# Reading a nanobody interface with a cellobiose-specific IIB component

The starting design is a nanobody of 126 residues, modelled against the cellobiose-specific IIB component of a PTS system from the Terrabacteria group.

Target sequence: MKLLLACAAGMSTSILVKKINDAALDEGIEIAVQAVPVTEALEIGNAWDVVLLGPQVAFKLKQFQETLNVPVAVIPSMDYARGDGEAVLEFAHEMYNDSK

Starting nanobody: QVQLQESGGGLVMTGGSLRLSCAVSGRIDDSYSMAWFRQAPGKEREFVSGMRLGSGRTYSADSVKDRFTISRDKTKNTVYLQMNSLKPEDTAVYYCAALSRRLGGDFGVPEGMAYWGQGTQVTVSS

The two are predicted to dock like this:
């Protein structure tokens, strides 16, 4: 699964990217995860399987859903604030499976 | 459209138990998350417990995590909140709420939920 994270500040999501990768390794799931600024995510998002927006850019959701052909959702602030890589991985995997 | 109806509220003594029900009508799929919120007089609405319907992952506020349990009956399209060891500070109107990840919003934040029930009163007396 190719997971793209879109955020306003890439530094804070790099920690979350690491935690998602750690959770995937622990579960034996193959994943590619990258975090980019929200403007870049809109440009490249169709090359990915799932796009997740950070809660700080949640207002962009409709624009992403109208522009991209892949599933787009907002990371719950509860999971984002805790840096819960397992919860975010599970959330993205549900979206990926639902989109097939 | 999704419609939510709470039931099971009432008056109970300290230390007692209640089970709240949230009946869901309309189309609900695995993209949805369900949550219970409560609002005591003069206070803001606060998150109590929630569940992602796809994975079954549950969430609980620290103040209730050892006493309240969220569950779901898929066949009845109903979500429950089992409340044990009730205290006077649990007195509030309890609301069921729903959010699909497709609609945006923010699960667990009152302003981020998409659908609300009308609420059911829980009163815990000493």
């Amino acid at each position: 699964m190719k997971l793209l994270l879109a955020c306003a500040a890439g530094m804070s999501t790099s920690i979350l990217v690491k935690k998602i990768n750690d959770a995937a390794l622990d579960e034996g799931i193959e994943i590619a995860v990258q975090a980019v600024p929200v403007t870049e995510a809109l440009e490249i998002g169709n090359a990915w399987d799932v796009v997740l927006l950070g809660p700080q850019v949640a207002f962009k959701l409709k624009q992403f859903q109208e522009t991209l052909n892949v599933p787009v959702a907002v990371i719950p602030s509860m999971d984002y604030a805790r840096g819960d890589g397992e919860a975010v991985l599970e959330f993205a995997h549900e979206m990926y499976n639902d989109s097939k | 459209q999704v419609q939510l109806q709470e039931s099971g509220g009432g008056l109970v003594m300290t230390g007692g138990s209640l089970r709240l029900s949230c009946a869901v009508s309309g189309r609900i799929d695995d993209s949805y998350s369900m949550a219970w919120f409560r609002q005591a007089p003069g206070k803001e609405r606060e998150f109590v417990s929630g569940m992602r319907l796809g994975s079954g992952r549950t969430y609980s506020a620290d103040s209730v995590k050892d006493r309240f349990t969220i569950s779901r009956d898929k066949t009845k399209n109903t979500v429950y909140l089992q409340m044990n060891s009730l205290k006077p500070e649990d007195t509030a109107v309890y609301y069921c709420a729903a959010l699909s990840r497709r609609l945006g919003g923010d699960f667990g934040v009152p302003e981020g939920m998409a659908y609300w029930g009308q609420g059911t009163q829980v009163t815990v007396s000493s």

Residues are numbered sequentially along each chain, without an antibody numbering scheme. All structures and outcomes here are computed predictions, and none has been confirmed by experiment.

The nanobody's CDR2 loop faces an acidic, largely helical surface. Its Arg52, Ser55 and Arg57 gather around the target's Glu90, while its Tyr59 meets the target's Met78 and Asp79. From CDR3, Arg101 and Arg102 pair with the target's Asp98, and Asp106 hydrogen-bonds to the target's Ser77. The nanobody's Phe107 and framework Phe47 also rest against Met78.

Each design below makes one replacement in the nanobody and is compared with the template, the best design up to that point.

## Arginine 52 to threonine

What happens when CDR2 carries a short, neutral side chain here? Predicted binding is far weaker. Arg52 forms salt bridges with the target's Asp79 and Glu90, hydrogen-bonds to the backbone of Ala87 and lies against Phe91. The threonine design has no reliable placement on the target, probably because it lacks both the reach and the charge for these contacts. The starting design remains the template.

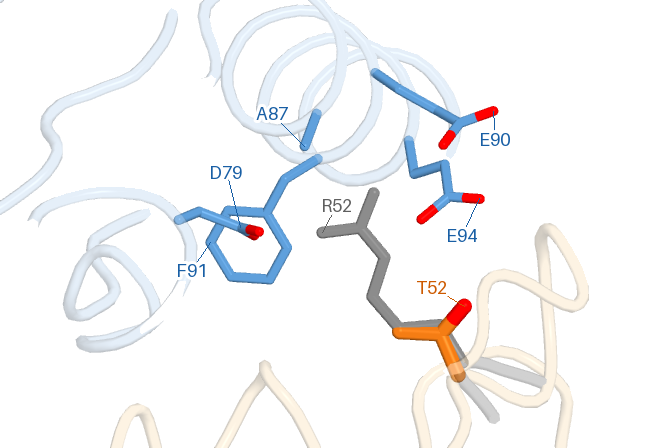
Arginine 52 to threonine near the target's Asp79, Glu90 and Phe91, with the old side chain gray, the new one orange and target residues blue. The close-ups each come from a single predicted structure, whose polar contacts are dashed; the text goes by what most predictions agree on, which may be fewer bonds.

## Arginine 52 to proline

How does a rigid ring fare at the same position? The modelled interface deteriorates sharply, and the design finds no convincing pose. Proline cannot offer arginine's salt bridges or its hydrogen bond to the target. It also constrains the backbone, but since threonine fares badly too, losing arginine may be explanation enough.

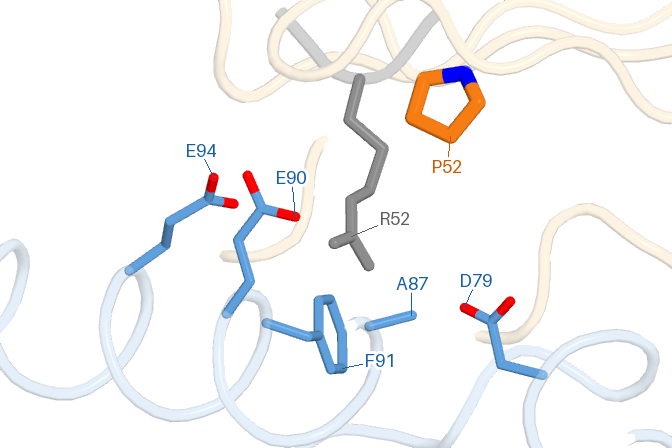
Arginine 52 to proline, shown with the target's Asp79, Ala87, Glu90 and Phe91.

## Arginine 57 to lysine

Can one positive residue stand in for another in CDR2? This design is predicted to bind much more weakly. Arg57 lies along the target's Ala87 and Glu90 and forms a salt bridge with the latter, whereas the lysine design cannot be placed with confidence. Charge alone seems insufficient. Arginine's flat guanidinium group offers a broader surface and more hydrogen-bonding directions than lysine's amine.

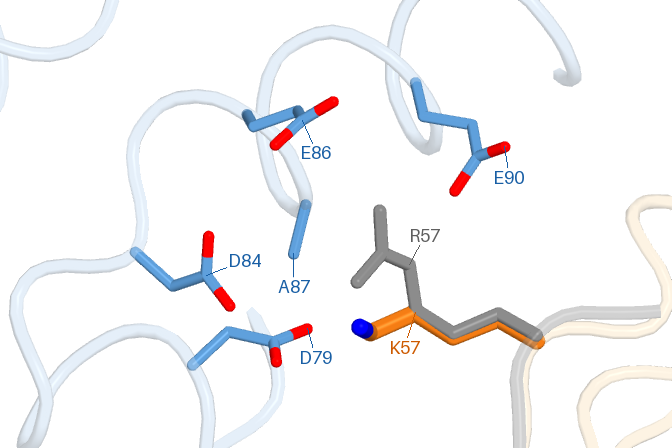
Arginine 57 to lysine near the target's Asp84, Ala87 and Glu90.

## Serine 55 to histidine

What does a larger polar side chain do in this part of CDR2? The modelled interaction gets much weaker. Ser55 hydrogen-bonds to the target's Glu90 and Glu94, and its backbone also bonds to Glu94. With histidine, no dependable pose emerges. The ring can donate hydrogen bonds, but may be too bulky to sit where the small hydroxyl does.

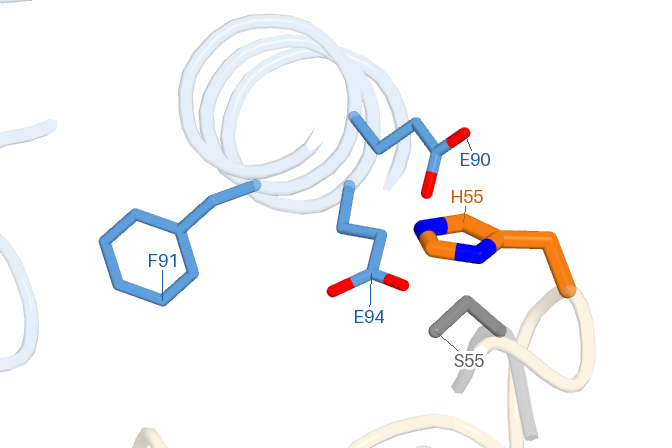
Serine 55 to histidine beside the target's Glu90, Phe91 and Glu94.

## Aspartate 106 to leucine

In CDR3, what follows from trading an acid for a hydrocarbon of similar shape? Predicted binding weakens greatly. Asp106 hydrogen-bonds to both the side chain and the backbone of the target's Ser77. Leucine's side chain can accept no hydrogen bonds, which plausibly explains why this design has no settled position on the target.

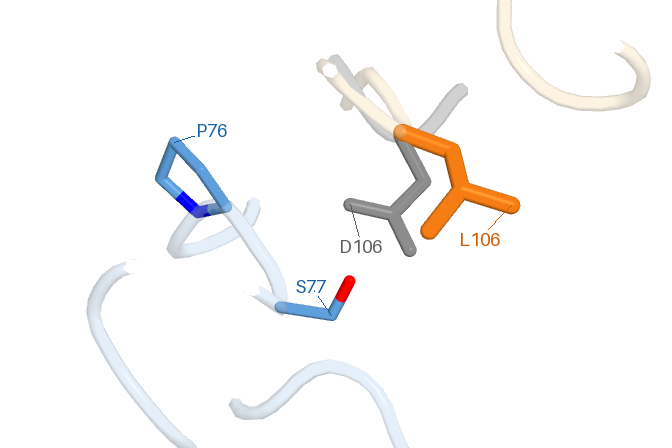
Aspartate 106 to leucine, overlaid on the template's pose beside the target's Pro76 and Ser77.

## Glycine 54 to tyrosine

What if CDR2 gains an aromatic side chain where it has none? The design is predicted to bind more weakly. Gly54 only grazes the target's Glu94, while tyrosine presses against it and hydrogen-bonds to the target's Asn97. However, the nanobody's neighboring Ser55 loses its backbone hydrogen bond to Glu94. The new contacts may come at the expense of the loop shape that glycine allows.

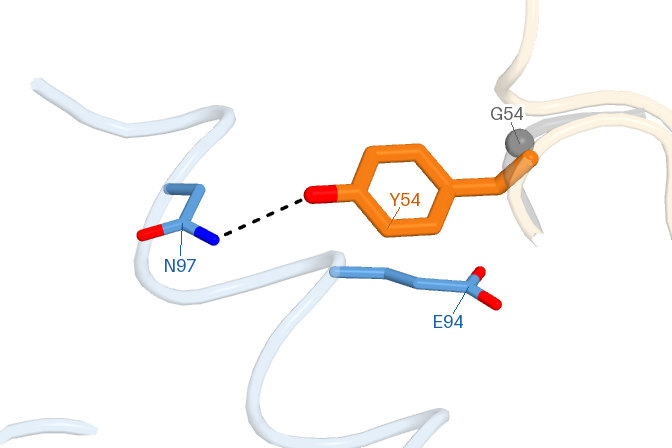
Glycine 54 to tyrosine with the target's Glu94 and Asn97.

## Arginine 101 to serine

How does the interface respond to shortening this CDR3 residue? It deteriorates markedly in the model. Arg101 stretches across the target's Ala73, Phe91 and Met95 and forms a salt bridge with Asp98. Serine keeps only the contact with Phe91, and a new salt bridge between the nanobody's Arg57 and the target's Asp84 does not compensate. Charge and nonpolar coverage disappear together, so this design alone cannot say which matters more.

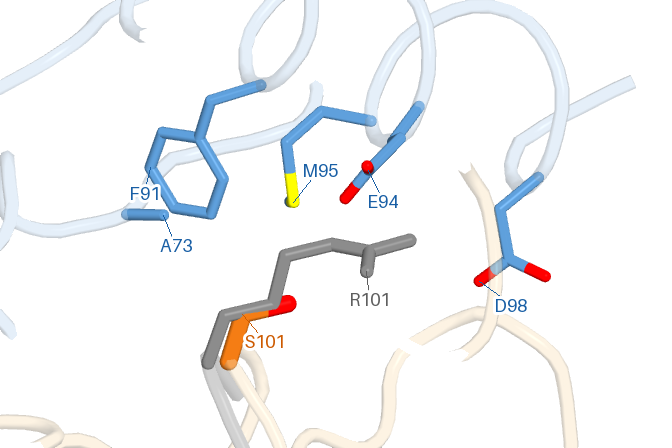
Arginine 101 to serine among the target's Ala73, Phe91, Met95 and Asp98.

## Tyrosine 59 to phenylalanine

What is the effect of removing a single hydroxyl from CDR2? Predicted binding is much weaker, with no trustworthy pose. Tyr59 rests on the target's Met78 and Asp79 and hydrogen-bonds to Asp79. Because phenylalanine keeps the ring, the comparison points to that hydrogen bond as an important part of tyrosine's role.

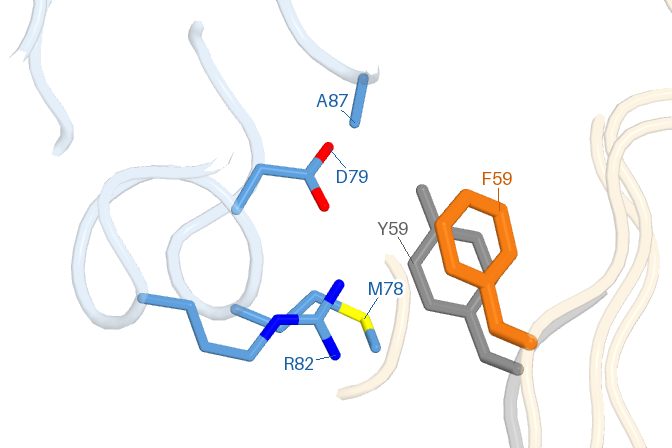
Tyrosine 59 to phenylalanine near the target's Met78, Asp79 and Arg82.

## Tyrosine 59 to histidine

How does a ring with its own hydrogen-bond donor compare? The modelled interaction is far weaker than the template's, and the nanobody's placement is uncertain. Histidine is shorter than tyrosine and holds its donor at a different angle. Taken with phenylalanine, this suggests that the position needs a ring against the target's Met78 together with a donor that reaches Asp79.

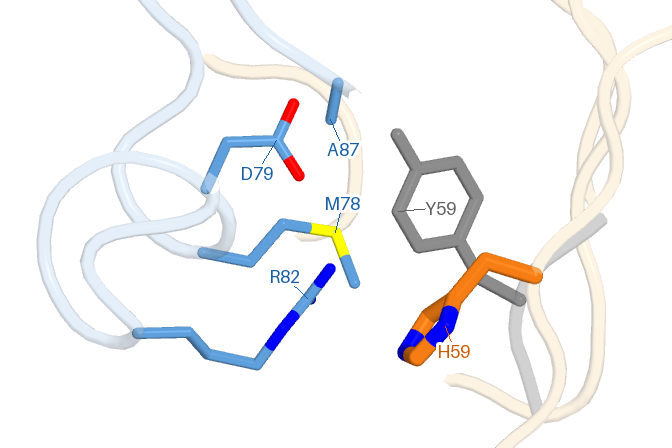
Tyrosine 59 to histidine, shown with the target's Met78, Asp79 and Ala87.

## Arginine 57 to asparagine

What does a neutral amide do at this CDR2 position? The modelled interface deteriorates severely, leaving no credible pose. Asparagine cannot form arginine's salt bridge with the target's Glu90 and has less length to lay along Ala87. As with lysine, keeping some ability to donate hydrogen bonds appears not to be enough.

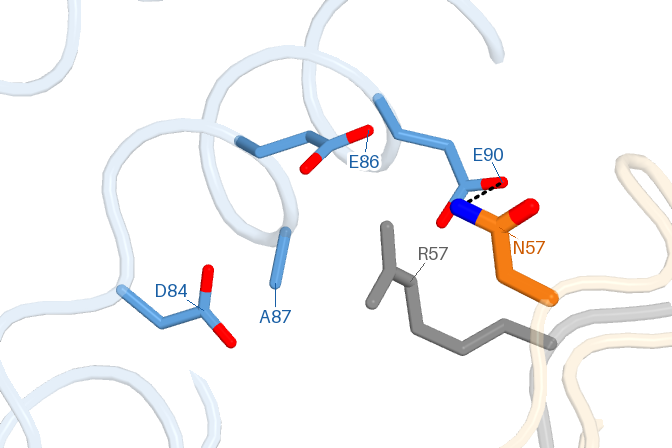
Arginine 57 to asparagine beside the target's Glu86, Ala87 and Glu90.

## Serine 33 to asparagine

Does a slightly larger polar residue in CDR1 make a difference? Predicted binding is stronger, and this design becomes the template. Ser33 has no steady contact with the target, and asparagine merely brushes its Phe91, so the direct contact explains little.

More changes elsewhere. The nanobody's Arg57 gains a salt bridge with the target's Asp84, while its Asp62 and the backbone of its Ser60 engage the target's Arg82. Its Ser55 loses the hydrogen bonds to Glu94, and its Asp106 sits less snugly against Ser77. Asparagine may act by subtly reseating the nanobody.

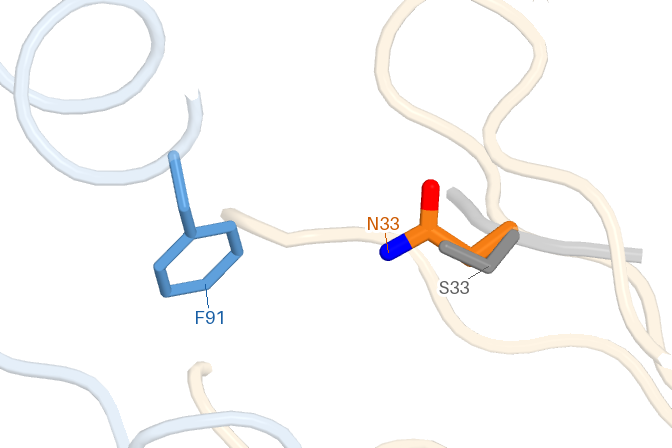
Serine 33 to asparagine next to the target's Phe91.

## Aspartate 106 to isoleucine

With Asn33 in place, how does a branched nonpolar residue fare here in CDR3? The design is predicted to bind far more weakly and has no reliable pose. In the template, Asp106 touches the target's Val74 and keeps its hydrogen bonds to Ser77. Isoleucine might suit the valine, but like leucine it cannot make those bonds, which seem to be what this position is for.

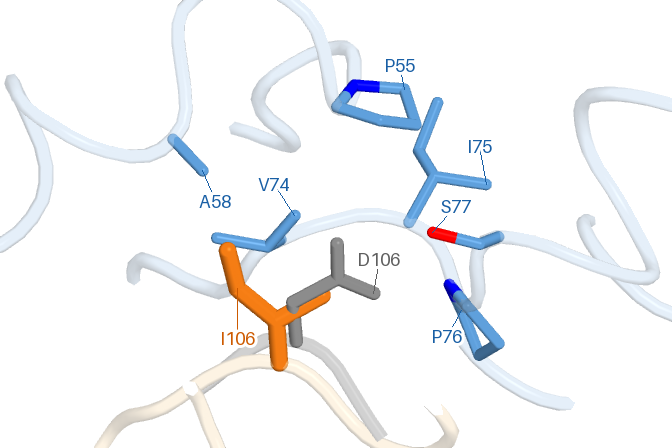
Aspartate 106 to isoleucine, overlaid on the template's pose near the target's Val74, Pro76 and Ser77.

## Glycine 108 to leucine

What happens when a nonpolar side chain is added further along CDR3? The modelled interface improves, and Leu108 joins Asn33 in the template. Glycine makes no lasting target contact, whereas leucine settles against the target's Pro76 and Met78. The nanobody's Asp106 also gains close contact with Pro76 and Ser77.

In CDR2, Arg52 gives up its salt bridge to the target's Asp79 and its hydrogen bond to Ala87, and Ser55 fits less closely against Glu90. Covering the nonpolar proline and methionine apparently outweighs these losses.

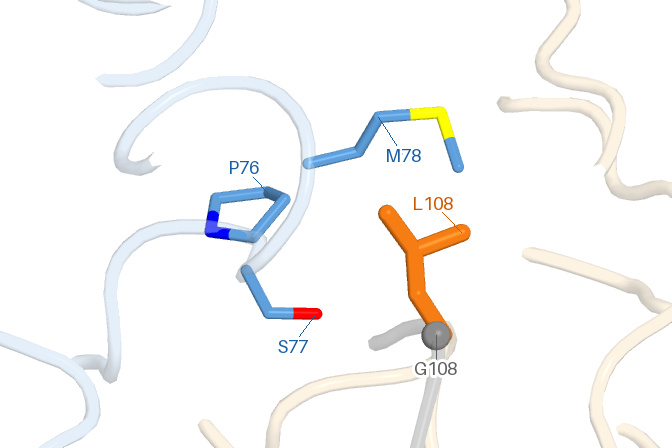
Glycine 108 to leucine with the target's Pro76, Ser77 and Met78.

## Arginine 52 to phenylalanine

How does a large aromatic residue compare with arginine in CDR2? The modelled interaction gets far weaker, and no convincing pose is found. In this template, Arg52 lies against the target's Glu90 and Phe91 and forms salt bridges with Glu90 and Glu94. Phenylalanine supplies bulk but nothing to pair with the acids, so size alone seems a poor substitute.

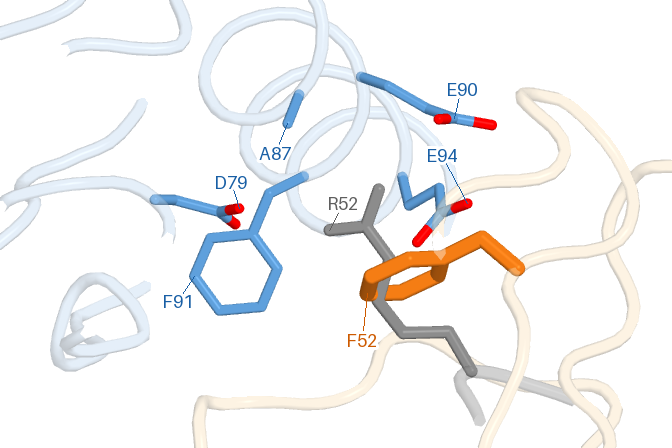
Arginine 52 to phenylalanine among the target's Glu90, Phe91 and Glu94.

## Arginine 57 to isoleucine

What does a purely nonpolar side chain do at this CDR2 position? Predicted binding is much weaker. Arg57 leans on the target's Ala87 and pairs with Glu90, but isoleucine only just reaches Glu90. The nanobody's Ser55 also loses its hydrogen bond to that glutamate. Together with lysine and asparagine, this suggests that arginine's length, charge and shape work in combination.

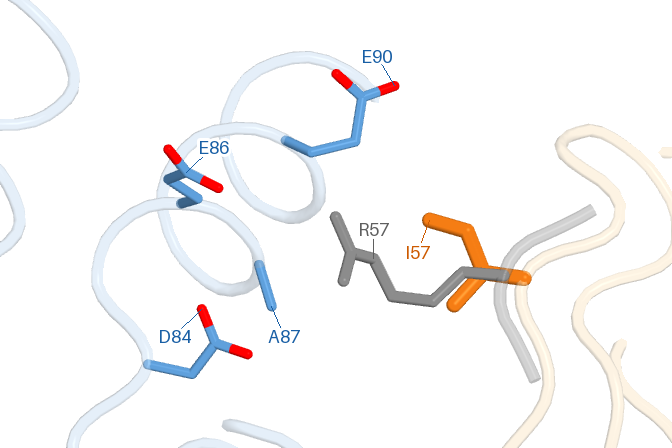
Arginine 57 to isoleucine near the target's Asp84, Ala87 and Glu90.

## Arginine 101 to leucine

What comes of exchanging this CDR3 charge for a medium-sized hydrocarbon? The design is predicted to bind more tightly and becomes the template. Arg101 lies over the target's Phe91, Glu94 and Met95, with salt bridges to Glu94 and Asp98. Leucine gives up the bridges and nestles against Glu94, Met95 and Asp98.

Meanwhile, the nanobody's Arg52 regains its hydrogen bond to the backbone of the target's Ala87, and its Ser55 again fits against Glu90 and bonds to Glu94. Although serine was tried in an earlier template, the two replacements suggest that nonpolar bulk matters more here than charge.

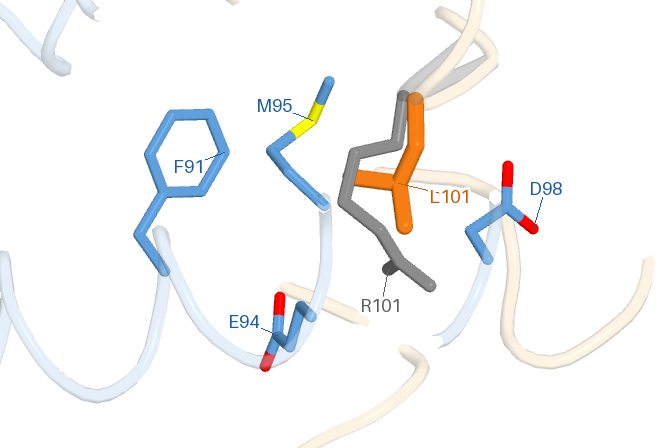
Arginine 101 to leucine beside the target's Phe91, Glu94, Met95 and Asp98.

## Leucine 108 to serine

How does a small hydroxyl-bearing residue fare at this CDR3 position? The modelled interaction gets weaker, so leucine stays. Serine hydrogen-bonds to the backbone of the target's Ser77, and the nanobody's Arg102 gains a salt bridge with the target's Asp98, but leucine's contacts with Pro76 and Met78 vanish. As the comparison with glycine also suggests, covering this nonpolar patch seems to be what counts.

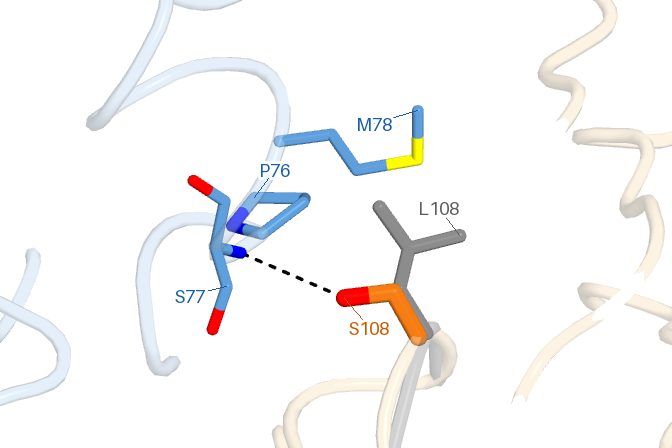
Leucine 108 to serine, shown with the target's Pro76, Ser77 and Met78.

## Arginine 52 to glutamate

What follows from reversing this CDR2 charge? The design is predicted to bind much more weakly, and its placement is unreliable. Arg52 pairs with the target's Glu90 and Glu94, touches Phe91 and hydrogen-bonds to the backbone of Ala87. Glutamate would probably be repelled by those acids. Like threonine, proline and phenylalanine, it lacks the long, positive side chain that seems to suit this spot.

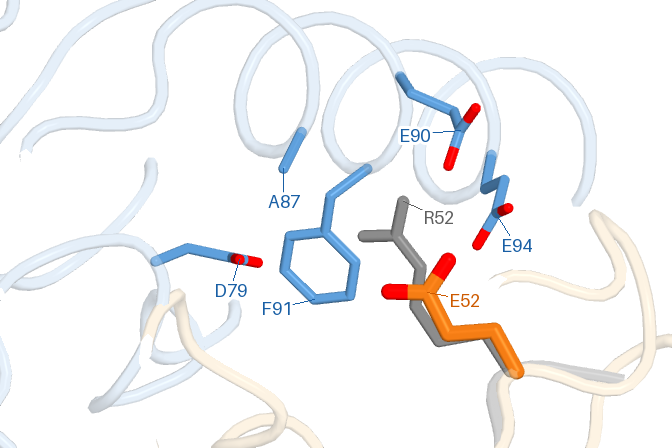
Arginine 52 to glutamate, overlaid on the template's pose near the target's Glu90, Phe91 and Glu94.

## The resulting design

The best design overall carries serine 33 to asparagine, glycine 108 to leucine and arginine 101 to leucine. Its modelled interface is confident, and its predicted binding is far stronger than that of the starting design.

Final nanobody: QVQLQESGGGLVMTGGSLRLSCAVSGRIDDSYNMAWFRQAPGKEREFVSGMRLGSGRTYSADSVKDRFTISRDKTKNTVYLQMNSLKPEDTAVYYCAALSLRLGGDFLVPEGMAYWGQGTQVTVSS

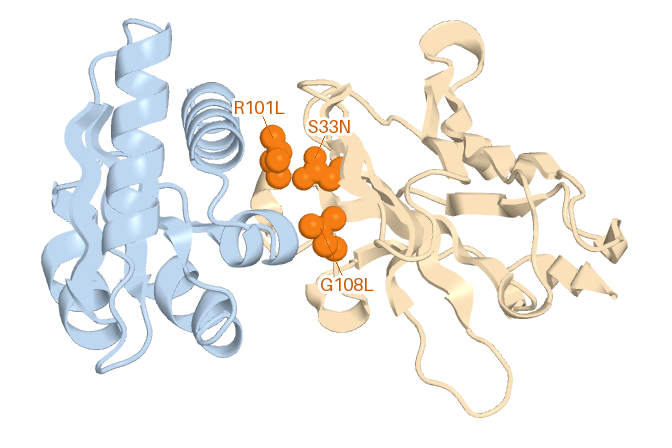
The whole final complex, with the target pale blue, the nanobody pale orange and the side chains that differ from the start as orange spheres.

## What this target wants from a binder

Around the target's Glu90 and Glu94, the predictions favor arginine at nanobody positions 52 and 57, a small hydroxyl at 55, and glycine over tyrosine at 54. They favor tyrosine at 59, with its ring on the target's Met78 and its hydroxyl reaching Asp79. Asparagine is preferred to serine at 33, perhaps through an indirect effect.

In CDR3, the predictions favor aspartate at 106 to hydrogen-bond with the target's Ser77, leucine at 108 to cover Pro76 and Met78, and leucine at 101 against Met95 and its acidic neighbors. The final model also has backbone hydrogen bonds from this loop to the target's Gln65 and Val74, and a salt bridge from framework Asp62 to the target's Arg82, though no replacement tests these directly.

The predictions argue against replacing the CDR2 arginines or Tyr59, even with close relatives, and against bulky rings at 54 or 55, hydrocarbons at 106, and serine at 101 or 108. They favor keeping the polar anchors intact while placing nonpolar bulk where the target offers proline and methionine.